# Nanobody mutations against a DUF1631 family protein

The target is a DUF1631 family protein from Burkholderiales.

Target sequence: MTGLDPASQLAALIRVQVSSLRRRQATGPGIGRRQEPAPAAPAGSPDLATVVAQRIRSVARDDPQRERKAFRIFLETVLLSELGQELVGDPAFVLMVDHVQGQMESDPDLAKAAGDASRLLLKSADGAD

Starting nanobody (VHH), numbered sequentially along the chain: QVQLQESGGGLVQSGGSLRLSCAASRNISSIAMMGWYRQAPGNQRELVASIFRSGITFYVDSVKGRFTISRDIAENTVYLQMNSLNPEDTAVYYCKGTMRDGGRKYDYWGKGTQVTVSS

In silico complex, binder last:
Amino acid sequence: MTGLDPASQLAALIRVQVSSLRRRQATGPGIGRRQEPAPAAPAGSPDLATVVAQRIRSVARDDPQRERKAFRIFLETVLLSELGQELVGDPAFVLMVDHVQGQMESDPDLAKAAGDASRLLLKSADGAD
Amino acid sequence: QVQLQESGGGLVQSGGSLRLSCAASRNISSIAMMGWYRQAPGNQRELVASIFRSGITFYVDSVKGRFTISRDIAENTVYLQMNSLNPEDTAVYYCKGTMRDGGRKYDYWGKGTQVTVSS
Repeated sequence: MTGLDPASQLAALIRVQVSSLRRRQATGPGIGRRQEPAPAAPAGSPDLATVVAQRIRSVARDDPQRERKAFRIFLETVLLSELGQELVGDPAFVLMVDHVQGQMESDPDLAKAAGDASRLLLKSADGAD
Repeated sequence: QVQLQESGGGLVQSGGSLRLSCAASRNISSIAMMGWYRQAPGNQRELVASIFRSGITFYVDSVKGRFTISRDIAENTVYLQMNSLNPEDTAVYYCKGTMRDGGRKYDYWGKGTQVTVSS
């Protein structure tokens, strides 16, 4: 028996990253304070949450599916960081992200985690004034 | 450069099984993603299944539960086990590998192997 099915393996990897994102928010200044410095300060090394927040700004604030699109960007960024940046723009990778997102949305625990992560990422993206 | 060579195609009755092999000229543990694609006459080439360097696999909905992608790192070979075949699975099946070489992304394709499923 090979153990986990492919969807479970990908979901587990995403769950770890969602937990890491939540942990960073929990150790921050609490409510209302930004974790990131002023826009001009460079990051020493790429931070996943920072990269994702920057990419999320391309999604219109009034988009009715903004949370879902934000989570899509998070999934893509996480999967590229874990599986290889050379997969950027690969049609097979895009299809795989679509299926992973759908599977996570069909699992109540993962759907809740995805929603929580999306809201945190949106607050981070919107708080850069 | 990576050379990919598919084998195992052929004619099979509906409900039957086939196993495709894709032999690589380079260590497959260093290839970011290997996958199987298929192209029926008059259609675009479409993804069937992928296996990543990590061992994680992915399947499109039309083949889930019927097809299994696997690999043998010692043999530098990726396999596609195809069960419960139906005529809509008839296509040329291609092996693809994606890797970074010299800081650039490269896609490598095999020549393809024909799978024909008769009713």

All structures and effects on binding described here are computed predictions, not laboratory measurements.

## R53Y/R100K

R53Y in CDR2 together with R100K in CDR3 is predicted to be deleterious relative to the starting design. Neither design has a reliable placement on the target, so contacts cannot explain the difference. The starting design is kept.

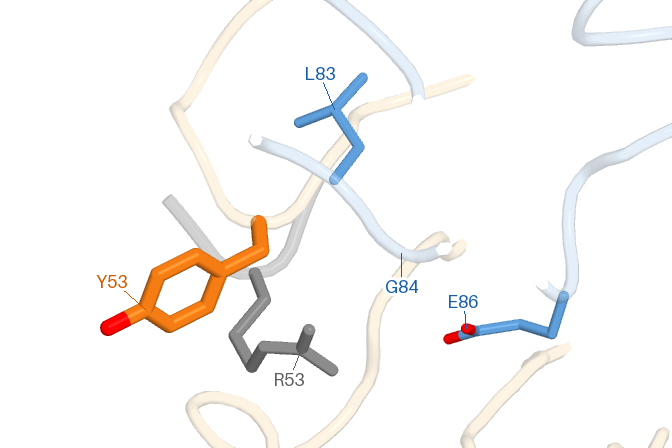
R53Y near target Leu83, Gly84 and Glu86, with the old side chain in gray, the new one in orange and target residues in blue. The close-ups each come from a single predicted structure, whose polar contacts are dashed; some don't hold up in repeat predictions, and the text doesn't count them.

## F58M/R100K

Pairing F58M in CDR2 with R100K is predicted to be beneficial, making this the best design so far. The nanobody now takes a defined position: its Met58 lies against target Leu95, Met96 and His99, while its Lys100 rests on target Glu86 and hydrogen-bonds to it through the backbone. Flexible methionine may fit this largely nonpolar helical surface better than a rigid ring, although neither mutation is tested alone.

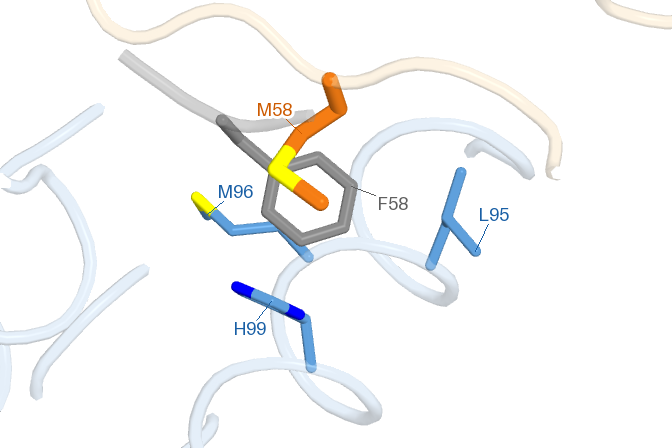
F58M beside target Leu95, Met96 and His99.

## S50K/R53Y

The CDR2 variant S50K/R53Y is predicted to be strongly deleterious and is dropped. Beforehand, binder Ser50 grazes target Ala92 and binder Arg53 forms a salt bridge with target Glu86; afterwards, the nanobody cannot be placed reliably. Losing the charge pair could be responsible, as could crowding a long, charged lysine against a nonpolar patch.

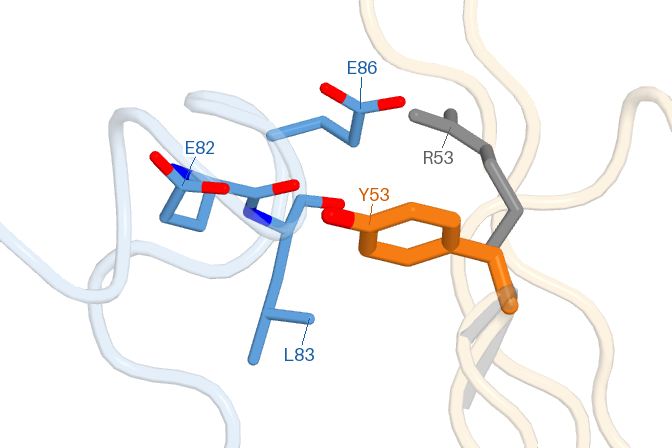
R53Y, with the variant overlaid on the earlier pose, near target Glu82, Leu83 and Glu86.

## A32S

A32S, a single mutation in CDR1, is predicted to be strongly beneficial and is carried forward. Binder Ala32 touches target Glu86 and Leu87, whereas serine stays against Glu86 and adds a hydrogen bond to it. The interface also shifts: binder Ile56 leaves target Leu10 for Leu21, Arg22 and Met96, and binder Lys100 loses its backbone bond to Glu86. The gain plausibly reflects both a small hydroxyl partner for the carboxylate and the new seating of Ile56.

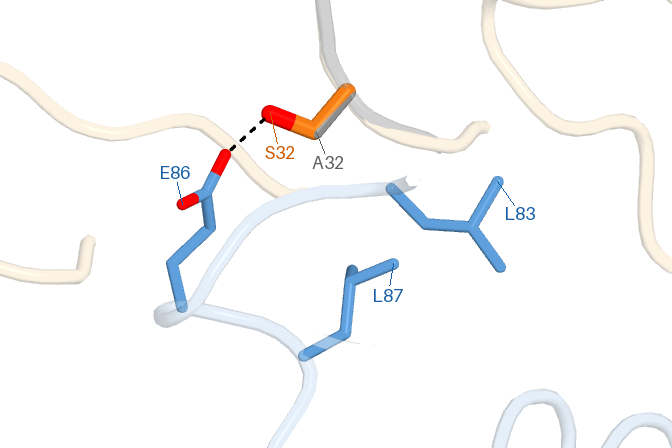
A32S, with the old binder overlaid on the new pose, near target Leu83, Glu86 and Leu87.

## M33V/T57V

Combining M33V in CDR1 with T57V in CDR2 is predicted to be beneficial, and both join the best design so far. Binder Met33 reaches target Leu87, Asp90 and Ala92; the shorter valine keeps only Leu87, and binder Thr98 gains a hydrogen bond to Asp90. Binder Val57 retains the backbone bond to target Gln25 but lacks threonine's side-chain bond. Shortening residue 33 may give Asp90 room for a polar partner, though the two mutations' effects cannot be separated.

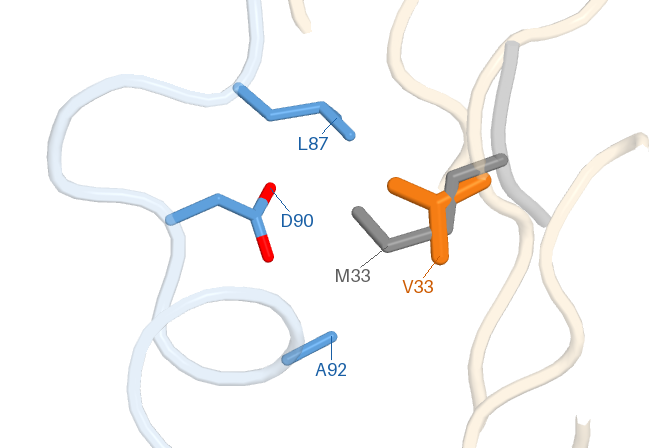
M33V beside target Leu87, Asp90 and Ala92.

## S54G/K105R

S54G in CDR2 with K105R in CDR3 is predicted to be neutral and is not adopted. Glycine loses the backbone hydrogen bond between binder Ser54 and target Arg22. Binder Arg105 preserves lysine's contact with target Glu86 and its bond to the target Val88 backbone, and adds a salt bridge to target Asp90. The loss and gain may cancel, or both may matter little.

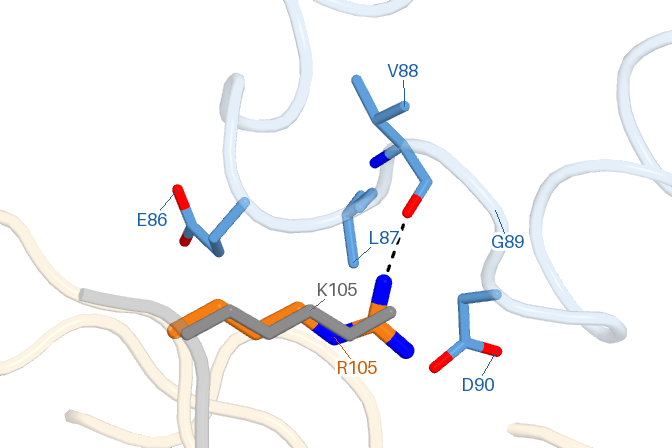
K105R, with the old binder overlaid on the new pose, alongside target Glu86 through Asp90.

## I56L/K105R

When K105R comes with I56L in CDR2, the variant is predicted to be deleterious, so neither is kept. Binder Arg105 again pairs with target Asp90. Binder Leu56 holds on to target Met96 but exchanges Leu21 and Arg22 for Pro6. Since the previous variant tolerates Arg105, the altered packing at position 56 is the likelier cause.

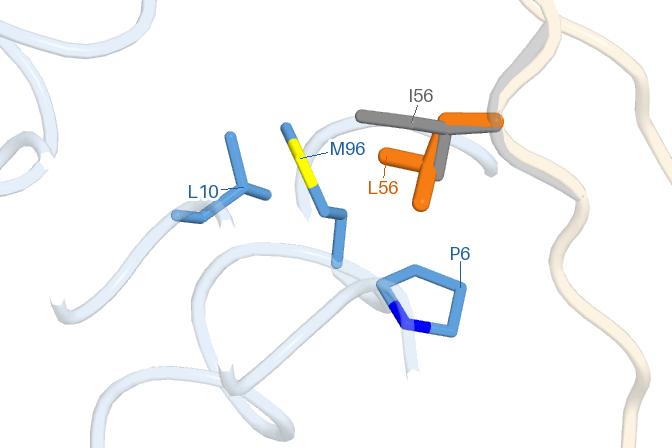
I56L, with the old binder overlaid on the new pose, near target Pro6, Leu10 and Met96.

## G55I/M99R

G55I in CDR2 plus M99R in CDR3 is predicted to be strongly deleterious and is discarded. Binder Gly55 and Met99 only brush target Gln25 and Glu86, respectively, and neither replacement finds a consistent partner. Binder Ile56 also loses target Leu21. A branched residue in place of glycine may distort the CDR2 loop, but the contacts alone do not explain so large a decline.

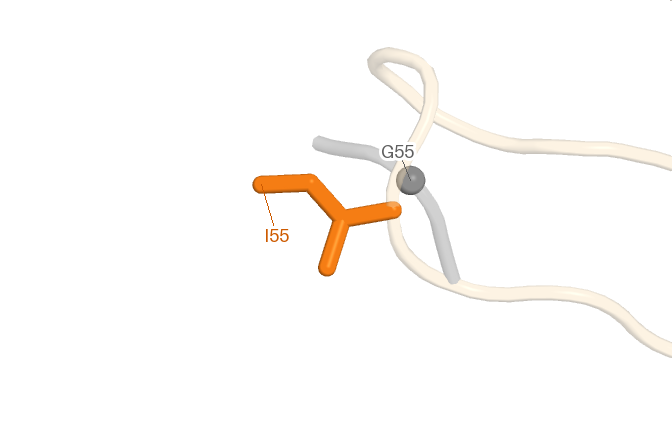
G55I, with the old binder overlaid on the new pose and no target residue close enough to draw.

## S54G

On its own, S54G is predicted to be neutral, and serine stays. The backbone bond to target Arg22 gives way to glancing contacts with target Arg22, Gln35 and Glu36. That bond therefore appears dispensable, which also suggests that the extra salt bridge in S54G/K105R adds little.

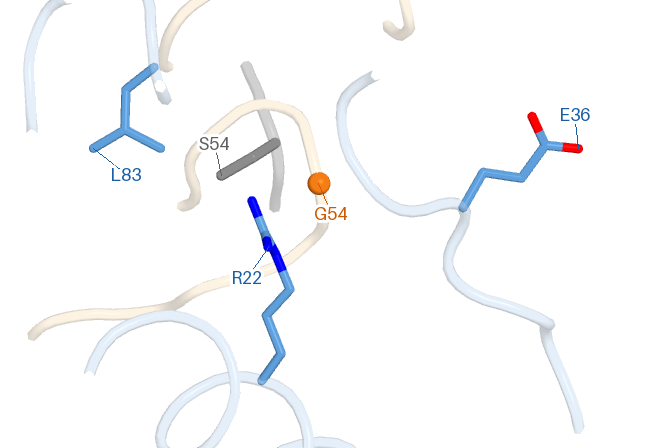
S54G near target Arg22, Glu36 and Leu83.

## F52V/K105Y

The variant with F52V in CDR2 and K105Y in CDR3 is predicted to be strongly deleterious and is set aside. In the best design so far, binder Phe52 sits among target Leu83, Leu87, Ala92, Phe93 and Met96, while binder Lys105 touches target Glu86 and bonds to the Val88 backbone. The variant has no dependable binding position. Valine may be too small for the hydrophobic patch, and tyrosine removes a positive charge beside acidic target residues.

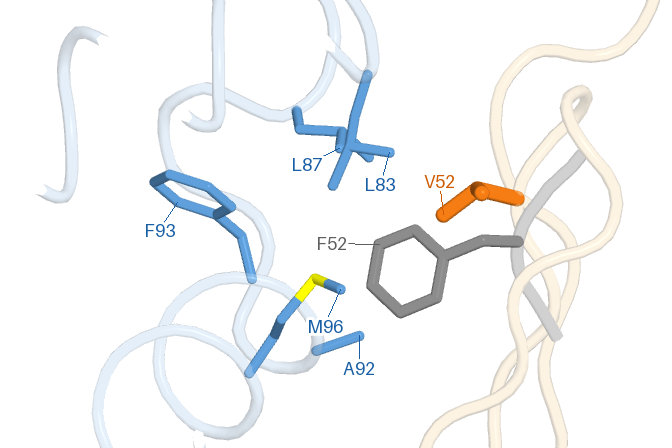
F52V among target Leu83, Leu87, Ala92, Phe93 and Met96.

## F52T/Y59F

Within CDR2, F52T/Y59F is predicted to be deleterious, leaving the best design so far unchanged. Binder Thr52 makes no lasting contact with the patch that phenylalanine covers, while binder residue 59 skims target Leu95 with or without its hydroxyl. The lost hydrophobic packing at position 52 is thus the more plausible explanation.

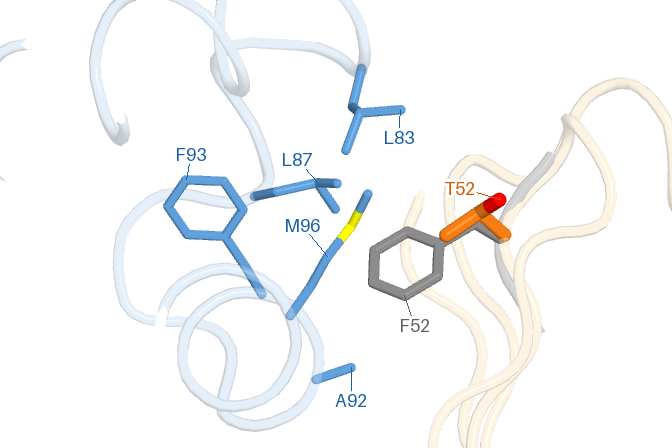
F52T with target Leu83, Leu87, Ala92, Phe93 and Met96.

## S32I/F52I

Placing isoleucine in both CDR1 and CDR2, as S32I/F52I, is predicted to be deleterious, and neither mutation is retained. Binder Ile32 touches target Glu86 but cannot supply serine's hydrogen bond, and binder Ile52 reaches only Leu87 of the target's hydrophobic patch.

Elsewhere, binder Val33 moves from target Leu87 to Asp90, and binder Val60 meets target Leu95. Binder Leu47 loses target Ala92, and binder Lys96 loses its salt bridge to Asp90. Either mutation could drive this rearrangement.

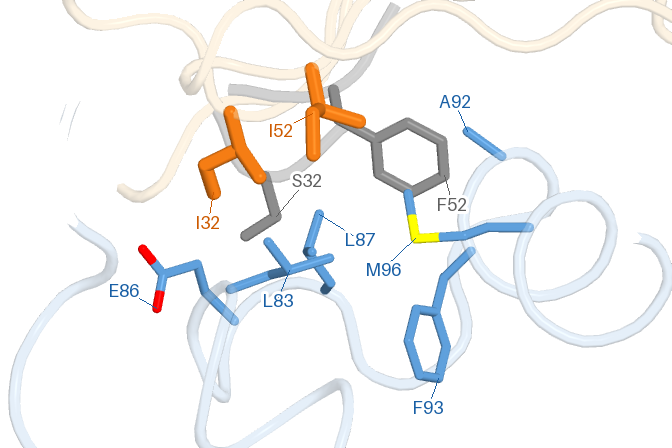
F52I and S32I with target Leu83, Glu86, Leu87, Ala92, Phe93 and Met96.

## R53F/K105L

R53F in CDR2 combined with K105L in CDR3 is predicted to be strongly deleterious and is dropped. In the best design so far, binder Arg53 only grazes target Leu83 and Glu86, while binder Lys105 engages target Glu86 and Val88. The variant docks differently, with its Phe53 against target Lys69, Arg72 and Ile73, and its Leu105 against target Val94 and Leu95. Replacing both positive charges with hydrophobic groups probably spoils the match to the acidic site.

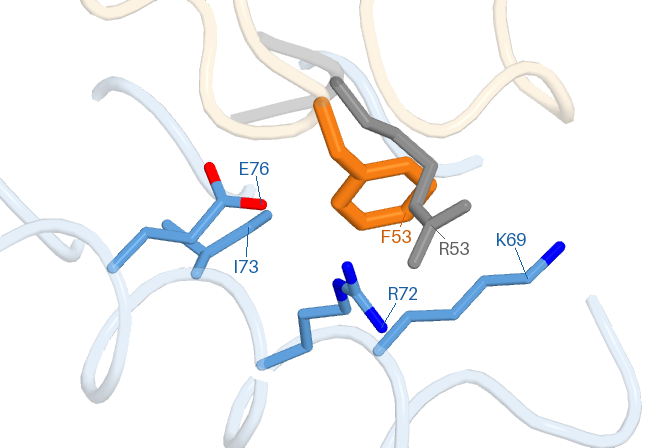
R53F, with the old binder overlaid on the new pose, near target Lys69, Arg72, Ile73 and Glu76.

## I56L

Taken alone, I56L is predicted to be deleterious, so isoleucine remains. Binder Leu56 again touches target Pro6 and Met96 while giving up Leu21 and Arg22, which supports the reading of I56L/K105R. The two side chains are isomers, so branching close to the backbone seems to be what suits this surface.

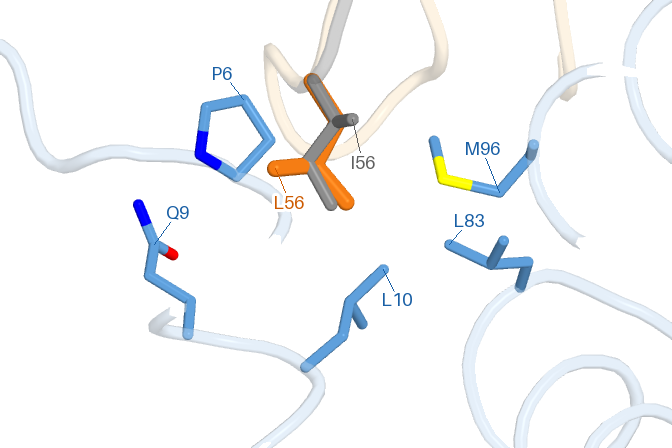
I56L, with the old binder overlaid on the new pose, near target Pro6, Gln9, Leu10, Leu83 and Met96.

## V33I/F52I

V33I in CDR1 with F52I in CDR2 is predicted to be deleterious and is not carried forward. Binder Ile33 keeps target Leu87 and also reaches Asp90, while binder Ile52 retains only target Leu83. Binder Ile56 loses target Met96, and binder Thr98 loses its bond to Asp90. Binder Asp107 no longer lies near the like-charged Asp90, but any relief appears too small to offset the losses.

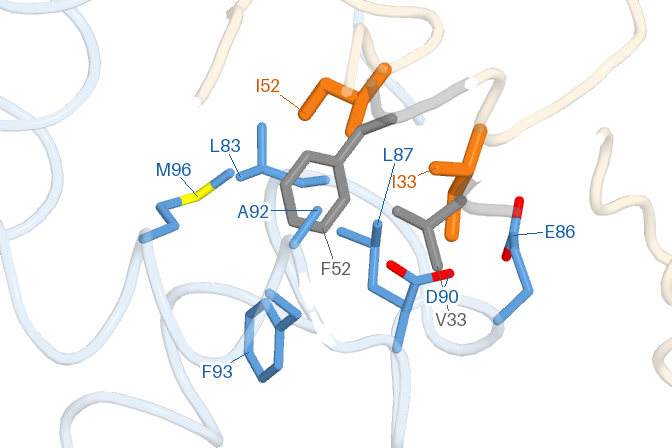
F52I and V33I with target Leu83, Glu86, Leu87, Asp90, Ala92, Phe93 and Met96.

## A32S/M33V/T57V/F58M/R100K

The best design overall carries these five mutations, which together are predicted to be strongly beneficial relative to the start. Its interface is modelled with moderate confidence.

Final sequence: QVQLQESGGGLVQSGGSLRLSCAASRNISSISVMGWYRQAPGNQRELVASIFRSGIVMYVDSVKGRFTISRDIAENTVYLQMNSLNPEDTAVYYCKGTMKDGGRKYDYWGKGTQVTVSS

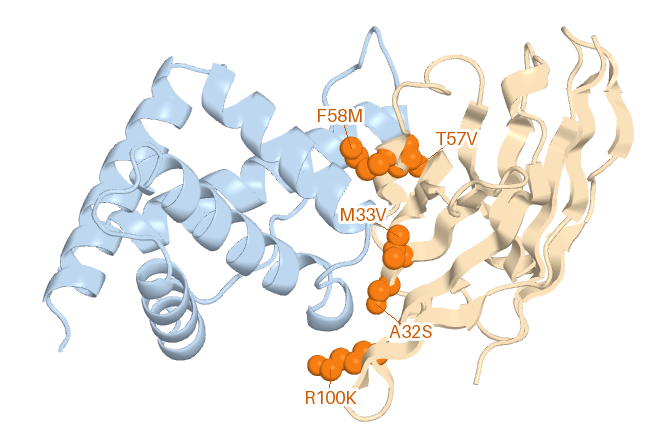
The whole final complex, with the target in pale blue, the binder in pale orange and side chains that differ from the start as orange spheres.

## What this target wants from a binder

The predictions favor well-fitted hydrophobic side chains against the target's helices. Binder Phe52 covers target Leu83, Leu87, Ala92, Phe93 and Met96. Around it, binder Ile56 meets target Leu21, Arg22 and Met96, binder Met58 meets target Leu95, Met96 and His99, and framework Leu47 meets target Pro91, Ala92 and Leu95.

They also favor small hydroxyl groups and positive charges at the acidic edge of that patch. Binder Ser32, the only mutation shown to help on its own, hydrogen-bonds to target Glu86, with binder Lys100 and Lys105 alongside. Binder Lys96 and Thr98 engage target Asp90, and a compact binder Val33 rests on target Leu87. Glycine at binder position 54 and arginine at 105 appear tolerated.

The predictions disfavor leucine at binder position 56. On the less direct evidence of paired mutations, they also argue against shrinking Phe52, putting bulky residues at 32, 50 or 55, making residue 53 aromatic, or removing the positive charge at 105.